Minibinder design against a Liliopsida gluconokinase

This site on gluconokinase posed a problem of mixed chemistry: a binder had to cover nonpolar side chains while accommodating the acidic and basic groups scattered among them. The binding changes described here, like the structures behind them, are a computational model's predictions and were never observed experimentally.

Target sequence: MAGSDLLRPDPATGLAIVIMGVSGCGKSTVAAMLADALGCGFVEADDYHSHANKGRGEDFAVSCSALRLKYREVLRQGDISYKPGSYETCRVKFVCLEASAEVIAGRVERRAAEGGHFMPASLVRSQLDLLEIDAAEGITVVDATVPAHAIVQATVAQFRDELASMAC

Starting binder, 63 residues: QKPSLNMKKLIKYAIIIGLSYDIGLDEYIKEAREKGLKPNSKSLDKKQDKIFDKLLKEVEKEE

Predicted structure:
Amino acid sequence: MAGSDLLRPDPATGLAIVIMGVSGCGKSTVAAMLADALGCGFVEADDYHSHANKGRGEDFAVSCSALRLKYREVLRQGDISYKPGSYETCRVKFVCLEASAEVIAGRVERRAAEGGHFMPASLVRSQLDLLEIDAAEGITVVDATVPAHAIVQATVAQFRDELASMAC
Amino acid sequence: QKPSLNMKKLIKYAIIIGLSYDIGLDEYIKEAREKGLKPNSKSLDKKQDKIFDKLLKEVEKEE
Repeated sequence: MAGSDLLRPDPATGLAIVIMGVSGCGKSTVAAMLADALGCGFVEADDYHSHANKGRGEDFAVSCSALRLKYREVLRQGDISYKPGSYETCRVKFVCLEASAEVIAGRVERRAAEGGHFMPASLVRSQLDLLEIDAAEGITVVDATVPAHAIVQATVAQFRDELASMAC
Repeated sequence: QKPSLNMKKLIKYAIIIGLSYDIGLDEYIKEAREKGLKPNSKSLDKKQDKIFDKLLKEVEKEE
């Protein structure tokens, strides 16, 4: 080794993928399944059931409503090198689950009947109105009625080149 | 060449965002019930924002 000009490859860096959306869109299920598929850590932030499992590997999955740019910027600071507005190079990525008010309301009512956190269905529209995605952020929006495993497969495929778990 | 992701920071901020959202929703529901108010996204947003700023300040004060 002594004094050579060897180029050291960069260590593999992880990617954090945030599954976002209004309460009731299915983000917890998708994020947990994504973490399982990647063999990585997971944090559930919503519904008073917050918990984290650091897992293994350098990738990470997050379930968080994150409806406004302000909160997404806070999460992006999890990338130490992030500079505001540099969305494409940020190692914190977002996937937004979207569905109609009717679909969300039905899921919220089912969750409450099963002992989950109560939220009146009448607030579904107010939450959807809060959801603001700036096109410049490049956030993938996915139909929440697609089966969760298919959403996970598409998410892995989308970020394959950046995920540490997929490094060759 | 350092790792770019700070997992502890990411987890901490995600939890604060989620908790501020949950508390904000609960406070909005209580106020709407007491005053007979219709759901309003701007009012809900303000409640979350206030709670988030308070929680962030408390966490940063501890470190």

The binder began with a loop that lay against target G14 to A16 and G78 to I80. Its first helix crossed target V43, V62, C64 and L75 and reached the acidic stretch around D46, while its second faced target R68, K70, Y71 and L130. Every mutant was made from, and compared with, the working design, meaning the best so far. All mutations were in the binder.

1. M7V+L10I+D49L was predicted to bind far more weakly, and no reliable complex was found. In the first helix, M7 had rested on target E58, D59 and F60, and L10 on target V62 and L75; in the second, D49 had paired with target K70. Two β-branched replacements and the removal of a charge could each have contributed.

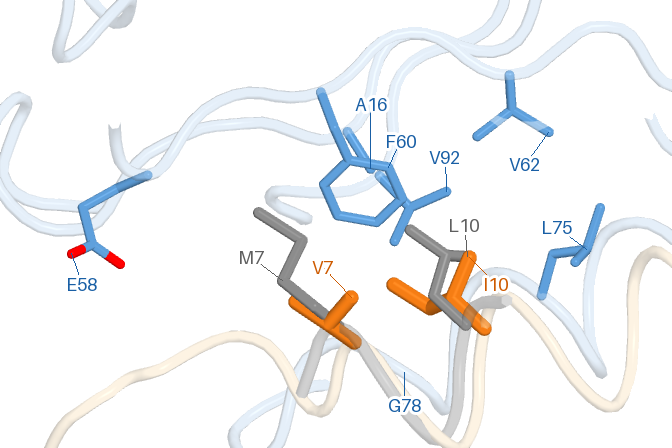
Binder L10I and M7V near target F60, V62 and L75, with old side chains gray, new ones orange and target residues blue. Throughout, dashed lines are the polar contacts of just the one model drawn; the text goes by what most predictions agree on, which may be fewer bonds.

2. Y21Q+D22R+D45W left predicted affinity about the same. Late in the first helix, Q21 gave up the tyrosine's packing and its hydrogen bond to target Q127. R22 removed a negative charge beside target D47 but lost the aspartate's hydrogen bonds. In the second helix, W45 touched target R68 without a salt bridge. Gains and losses may have cancelled.

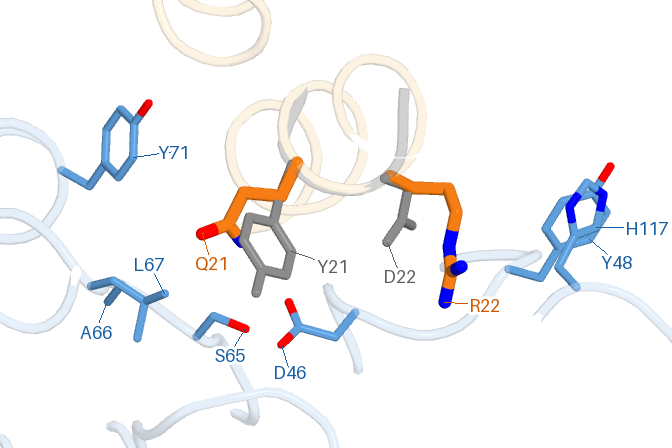
Binder D22R and Y21Q near target D46, Y48, S65 and H117.

3. Q1R+L44V+Q48K sharply decreased predicted affinity. The N-terminal residue had little contact before or after. In the second helix, the shorter V44 no longer reached target L130, while K48 stayed against target Y71. Lost nonpolar contact and a new positive charge on the helix facing target R68 and K70 were both plausible causes.

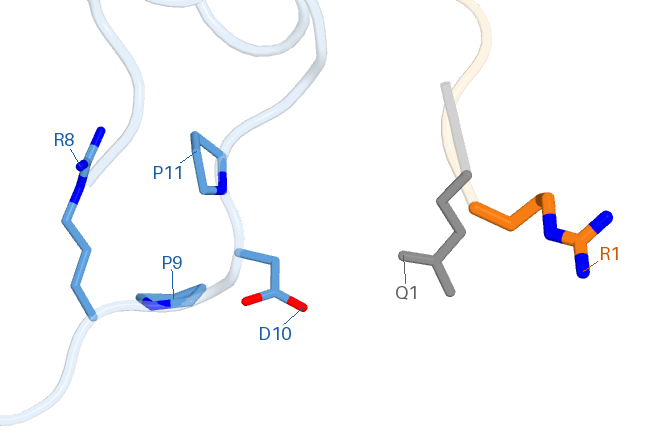
Binder Q1R near target R8, P9, D10 and P11.

4. S4A+L19M+D45E made little difference to predicted binding. In the opening loop, A4 kept the backbone hydrogen bond to target I80, which needs no particular side chain. M19 in the first helix lost contact with target Y48, and E45 remained against target R68 without the salt bridge.

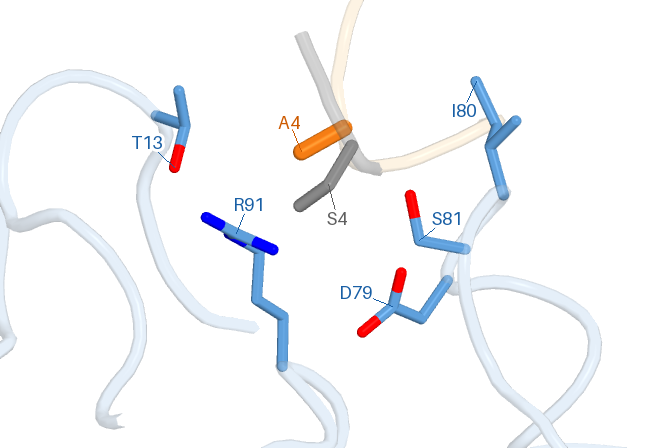
Binder S4A near target T13, I80 and R91.

5. Q1Y+M7Q+Q48K was predicted to weaken binding. Y1 only grazed the target, and Q7 kept contact with target F60 while hydrogen bonding to the backbone of E58 and D59. K48 lost its firm contact with target Y71, and binder D45 stopped packing against target R68. Q48K had now appeared in two weaker mutants, though never alone.

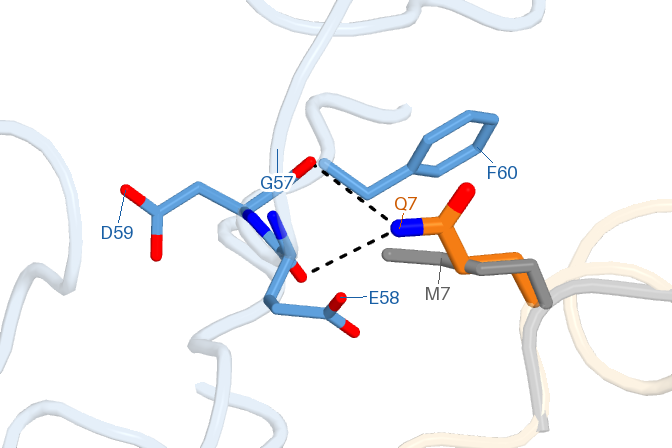
Binder M7Q near target E58, D59 and F60.

6. With Q1R+L10F+D22Y, predicted affinity decreased. F10 reached beyond leucine's partners to target A16, V18 and V92, but binder L5 lost target R91, suggesting that the ring disturbed the nearby loop. Y22 traded hydrogen bonds for packing on target D47 and H117, and R1 made no lasting contact.

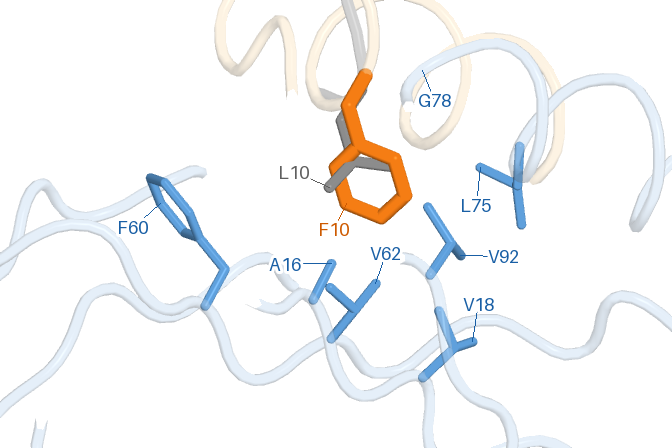
Binder L10F near target A16, V18, V62, L75 and V92.

7. L5H+K8Q+I17Y was much less likely to bind, by the model. L5 had nestled among target G14, L15, A16, D79 and R91. The more polar histidine lost these contacts, and the loop's backbone hydrogen bonds to target G78 and I80 also disappeared. In the first helix, Y17 left target V74 and L75 for S65 and A66, while position 8 stayed off the interface.

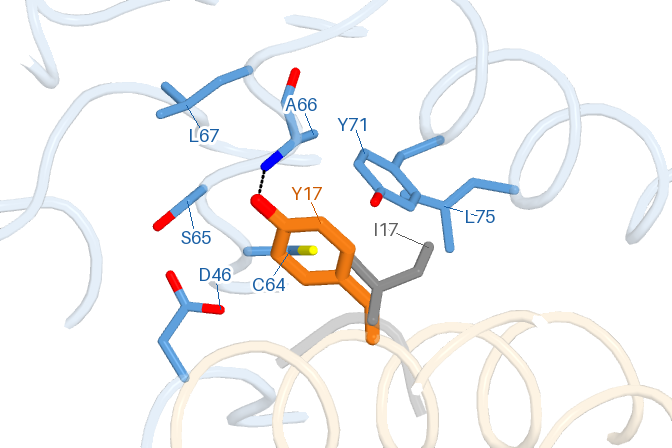
Binder I17Y near target C64, A66, Y71 and L75.

8. For S4N+L19E+D53W, predicted affinity held roughly steady. N4 preserved the backbone bond to target I80, and E19 exchanged packing on target Y48 for a hydrogen bond to S50. In the second helix, W53 abandoned the salt bridge with target K70, so that pairing appeared dispensable in this combination.

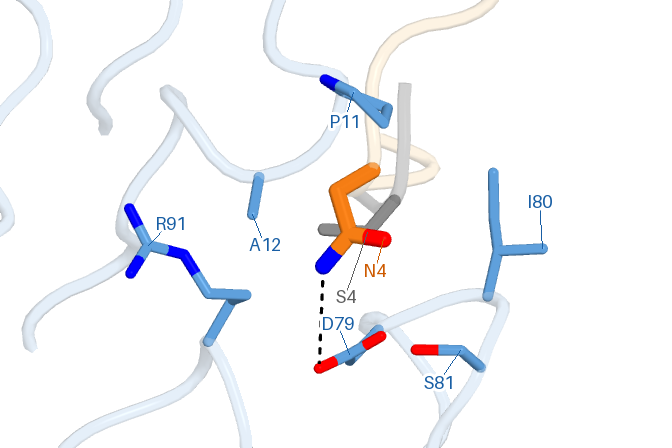
Binder S4N near target D79, I80 and R91.

9. I11Y+I29N+D45E was predicted to bind about as tightly as the working design, which was still the starting sequence. In the first helix, Y11 kept target V43 and A52 but lost F60, and N29 still lay against target P120 and L123. E45 retained the salt bridge to target R68. Most of the old contacts thus survived the changes in shape and polarity.

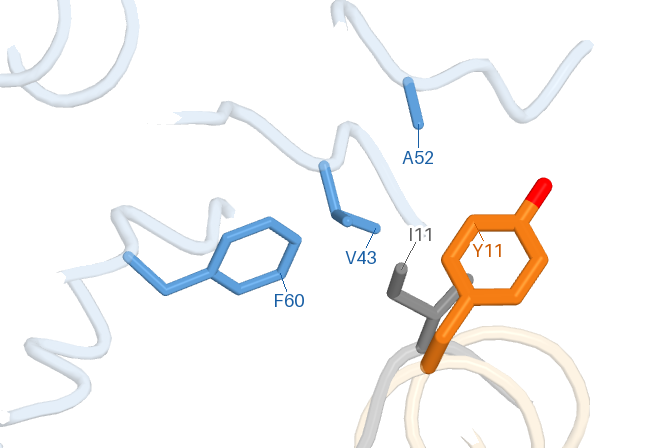
Binder I11Y near target V43, A52 and F60.

10. Y21E+K42Y+E60R increased predicted affinity and became the working design. E21 gave up the ring's packing and hydrogen bonded to target S65, although its charge sat close to target D46. In the second helix, R60 reached target Q77 with a hydrogen bond the glutamate had not made, while Y42 had no stable contact. The new polar bonds may have outweighed the repulsion, but no single mutation could be credited.

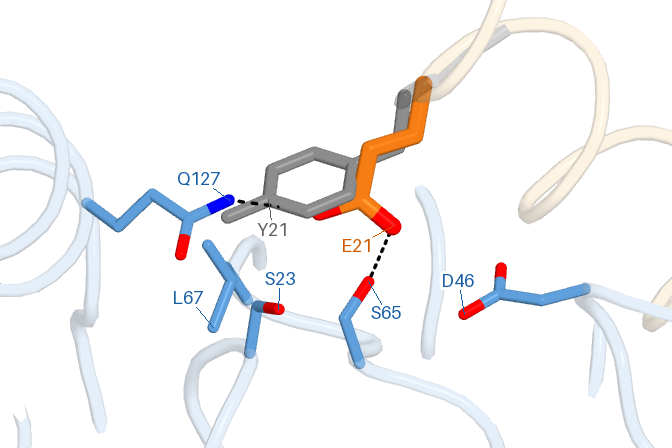
Binder Y21E near target D46, S65, L67 and Q127.

11. Q1W+L10Y+A14F was predicted to weaken binding severely, leaving no dependable binding geometry. Position 1 had been peripheral, but L10 had rested on target L75, and A14, a helical turn further on, had lightly touched target V43, A45, V62, C64 and L75. Two aromatic rings probably overfilled the space under the first helix.

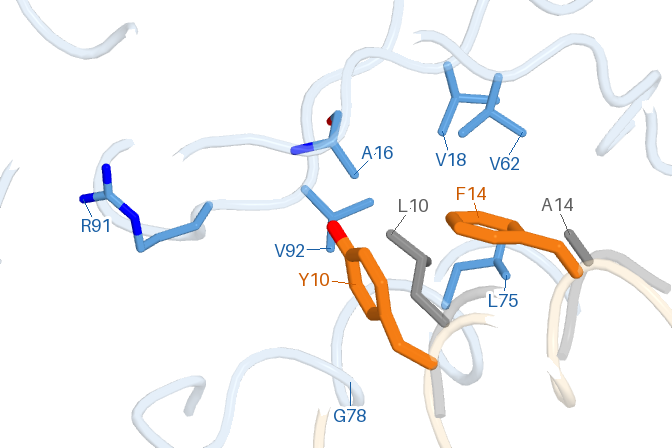
Binder L10Y and A14F near target A16, V18, V62 and L75.

12. Predicted affinity fell steeply with A14E+E21D+D53S, and the model could not place the binder with confidence. E14 would have put a longer, charged side chain into alanine's nonpolar surroundings. D21 shortened the side chain that had bonded to target S65, and S53 removed a charge partner of target K70. Since mutant 8 had tolerated that last loss, the other mutations seemed likelier causes.

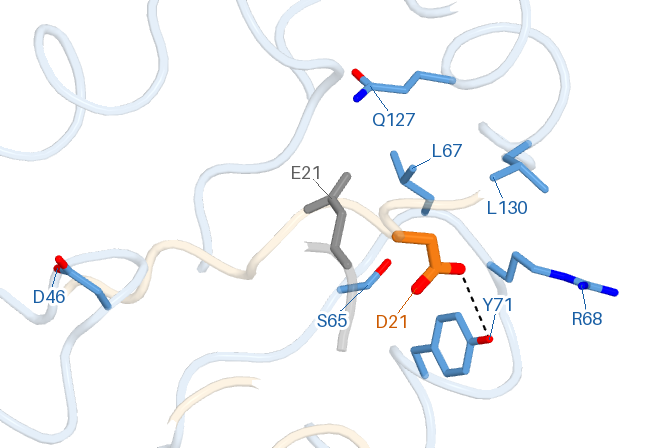
Binder E21D near target D46, S65 and L67.

13. K9A+A14Y+Q48V was far less likely to bind, by the model, and yielded no trustworthy complex. K9 in the first helix had only brushed target Q77, and Q48 had lain against target Y71. Each enlargement of A14 had now given this result, suggesting that the helix needed a small residue there, although other mutations were always present.

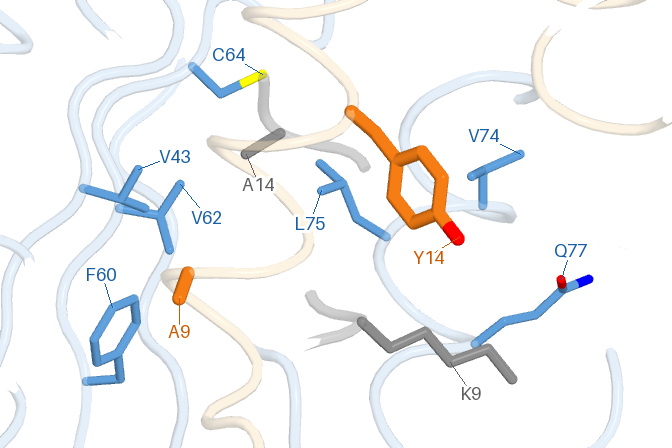
Binder A14Y and K9A, laid onto the earlier design's pose, near target V43, V62, C64, L75 and Q77.

14. K2Q+I17L+E21M produced no clear change in predicted binding. L17 kept target C64, Y71 and L75 and added A66, as suited a nonpolar residue of the same size. M21 lost both the bond to target S65 and the repulsion from D46, settling against target Y71 instead. Position 2 in the loop stayed uninvolved.

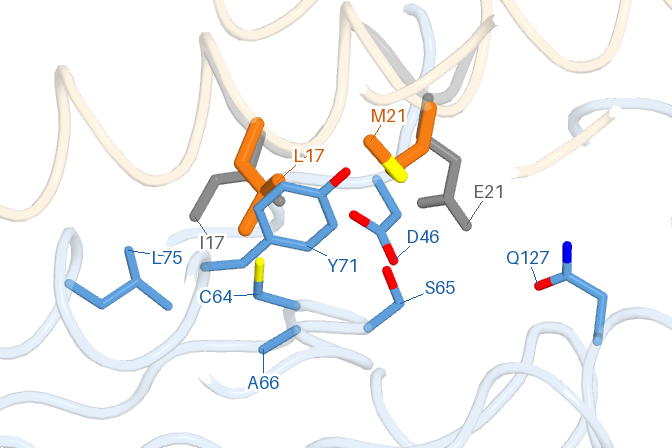
Binder I17L and E21M near target C64, S65, Y71 and L75.

15. Predicted affinity was essentially unchanged by K2E+M7Q+I15Y. Q7 again touched target F60 and bonded to the backbone of E58, while Y15 took over isoleucine's contact with target Y48 along the first helix. E2 found no partner. This tolerance of M7Q pointed to the other mutations as the likelier trouble in mutant 5.

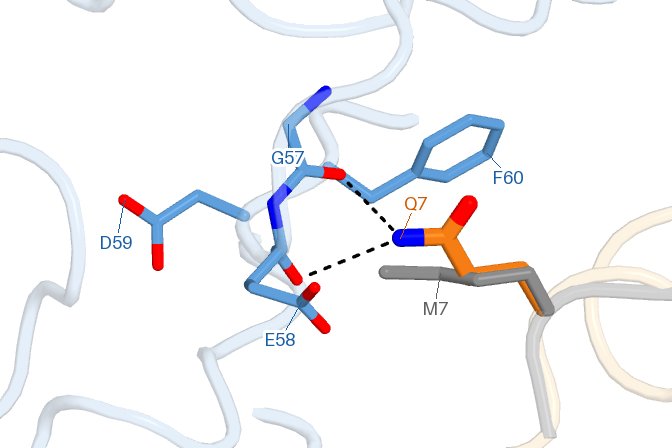
Binder M7Q near target G57, E58, D59 and F60.

16. N6H+L10M+D45E was predicted to bind much more weakly. In the loop, H6 touched target G78 and I80 but lost the backbone hydrogen bond to G78. M10 spread onto target A16, F60, V62 and V92, and, as with F10, binder L5 lost target R91. E45 kept its salt bridge and had been tolerated before, so a disturbed loop was the more plausible explanation.

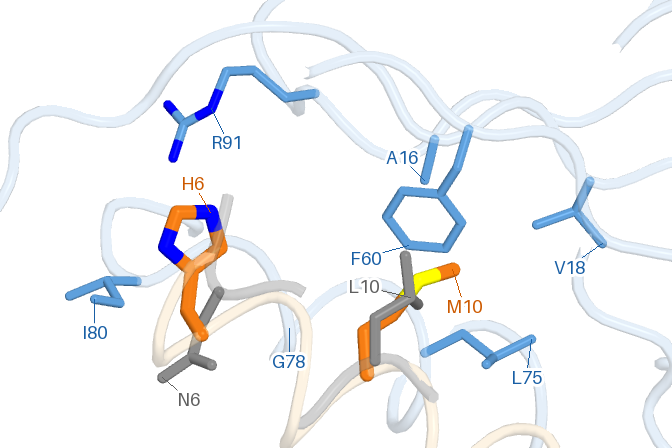
Binder L10M and N6H near target A16, F60, L75, G78 and I80.

17. P3M+L5A+I17V brought a large decrease in predicted affinity. V17 retained target C64, Y71 and L75, but neither M3 nor A5 held on to the target. As in mutant 7, the backbone bonds to target G78 and I80 vanished along with L5, suggesting that this leucine anchored the loop.

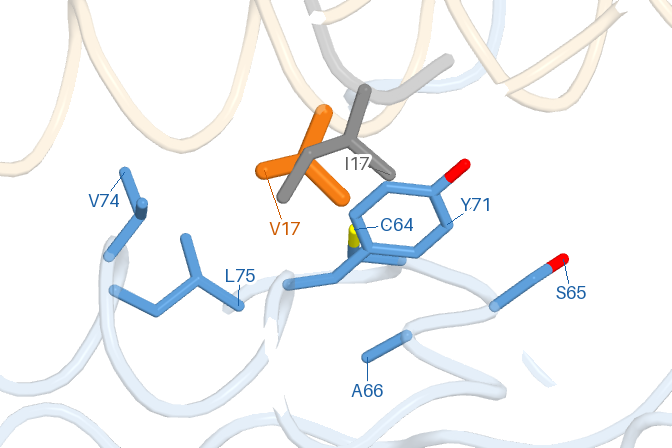
Binder I17V near target C64, Y71 and L75.

18. K9R+D22R+S41I was predicted to strengthen binding and became the working design. R9 hydrogen bonded to the backbone of target Q77 and lay against G78. R22 replaced a negative charge near target D46 and bonded to H117. In the second helix, I41 added target L123 and Q127 to serine's contacts with S126 and L130, fitting a nonpolar side chain to a leucine-bearing surface. All three looked helpful, but none was isolated, and D22R had brought no net gain in mutant 2.

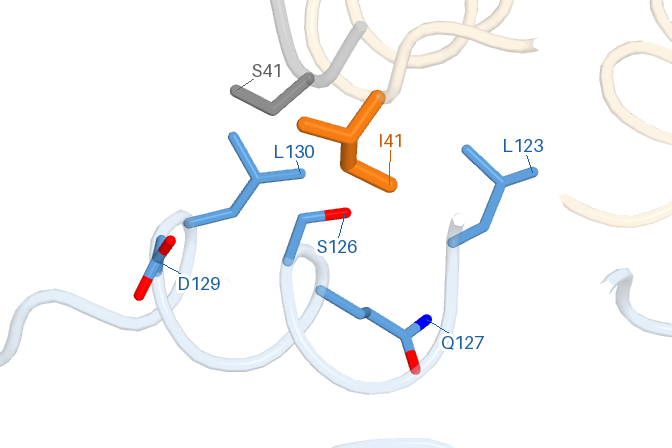
Binder S41I near target L123, S126, Q127 and L130.

The best design overall carried K9R+Y21E+D22R+S41I+K42Y+E60R, and was predicted to bind more tightly than the start, with a confidently modelled interface.

Final sequence: QKPSLNMKRLIKYAIIIGLSERIGLDEYIKEAREKGLKPNIYSLDKKQDKIFDKLLKEVRKEE

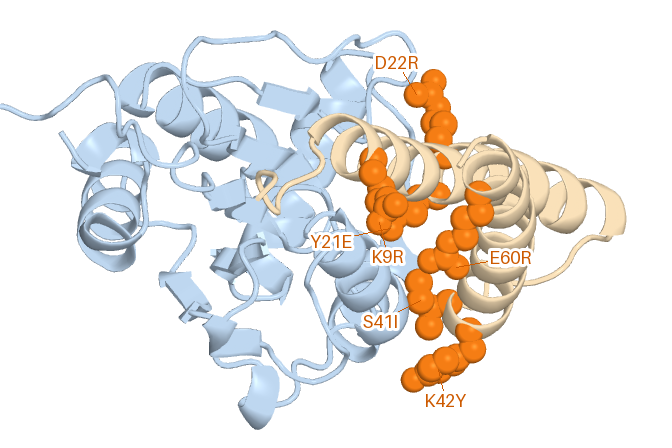
The final complex, with the target pale blue, the binder pale orange and side chains that differ from the start as orange spheres.

The predictions favored a closely fitted nonpolar core, with the caveat that mutations were only tested in groups. On the binder, that meant L5 anchoring the loop and its backbone bonds to target G78 and I80, L10 over target V62 and L75, a small A14, and isoleucine or leucine at 17 against target C64 and Y71. The second helix covered target V74 with F52 and offered aspartates to target R68 and K70, though some of these salt bridges could be spared.

Predicted gains came around that core, in combinations that included arginines at binder 9 and 60 reaching target Q77, a hydrogen bond from 21 to target S65, arginine at 22 beside target H117, and isoleucine at 41 against target L123 and L130. Binder positions 2, 4, 11, 15 and 19 accepted substitution. The predictions argued against enlarging or charging A14, replacing L5 or L10 even where contacts multiplied, and, less firmly, altering N6 or Q48.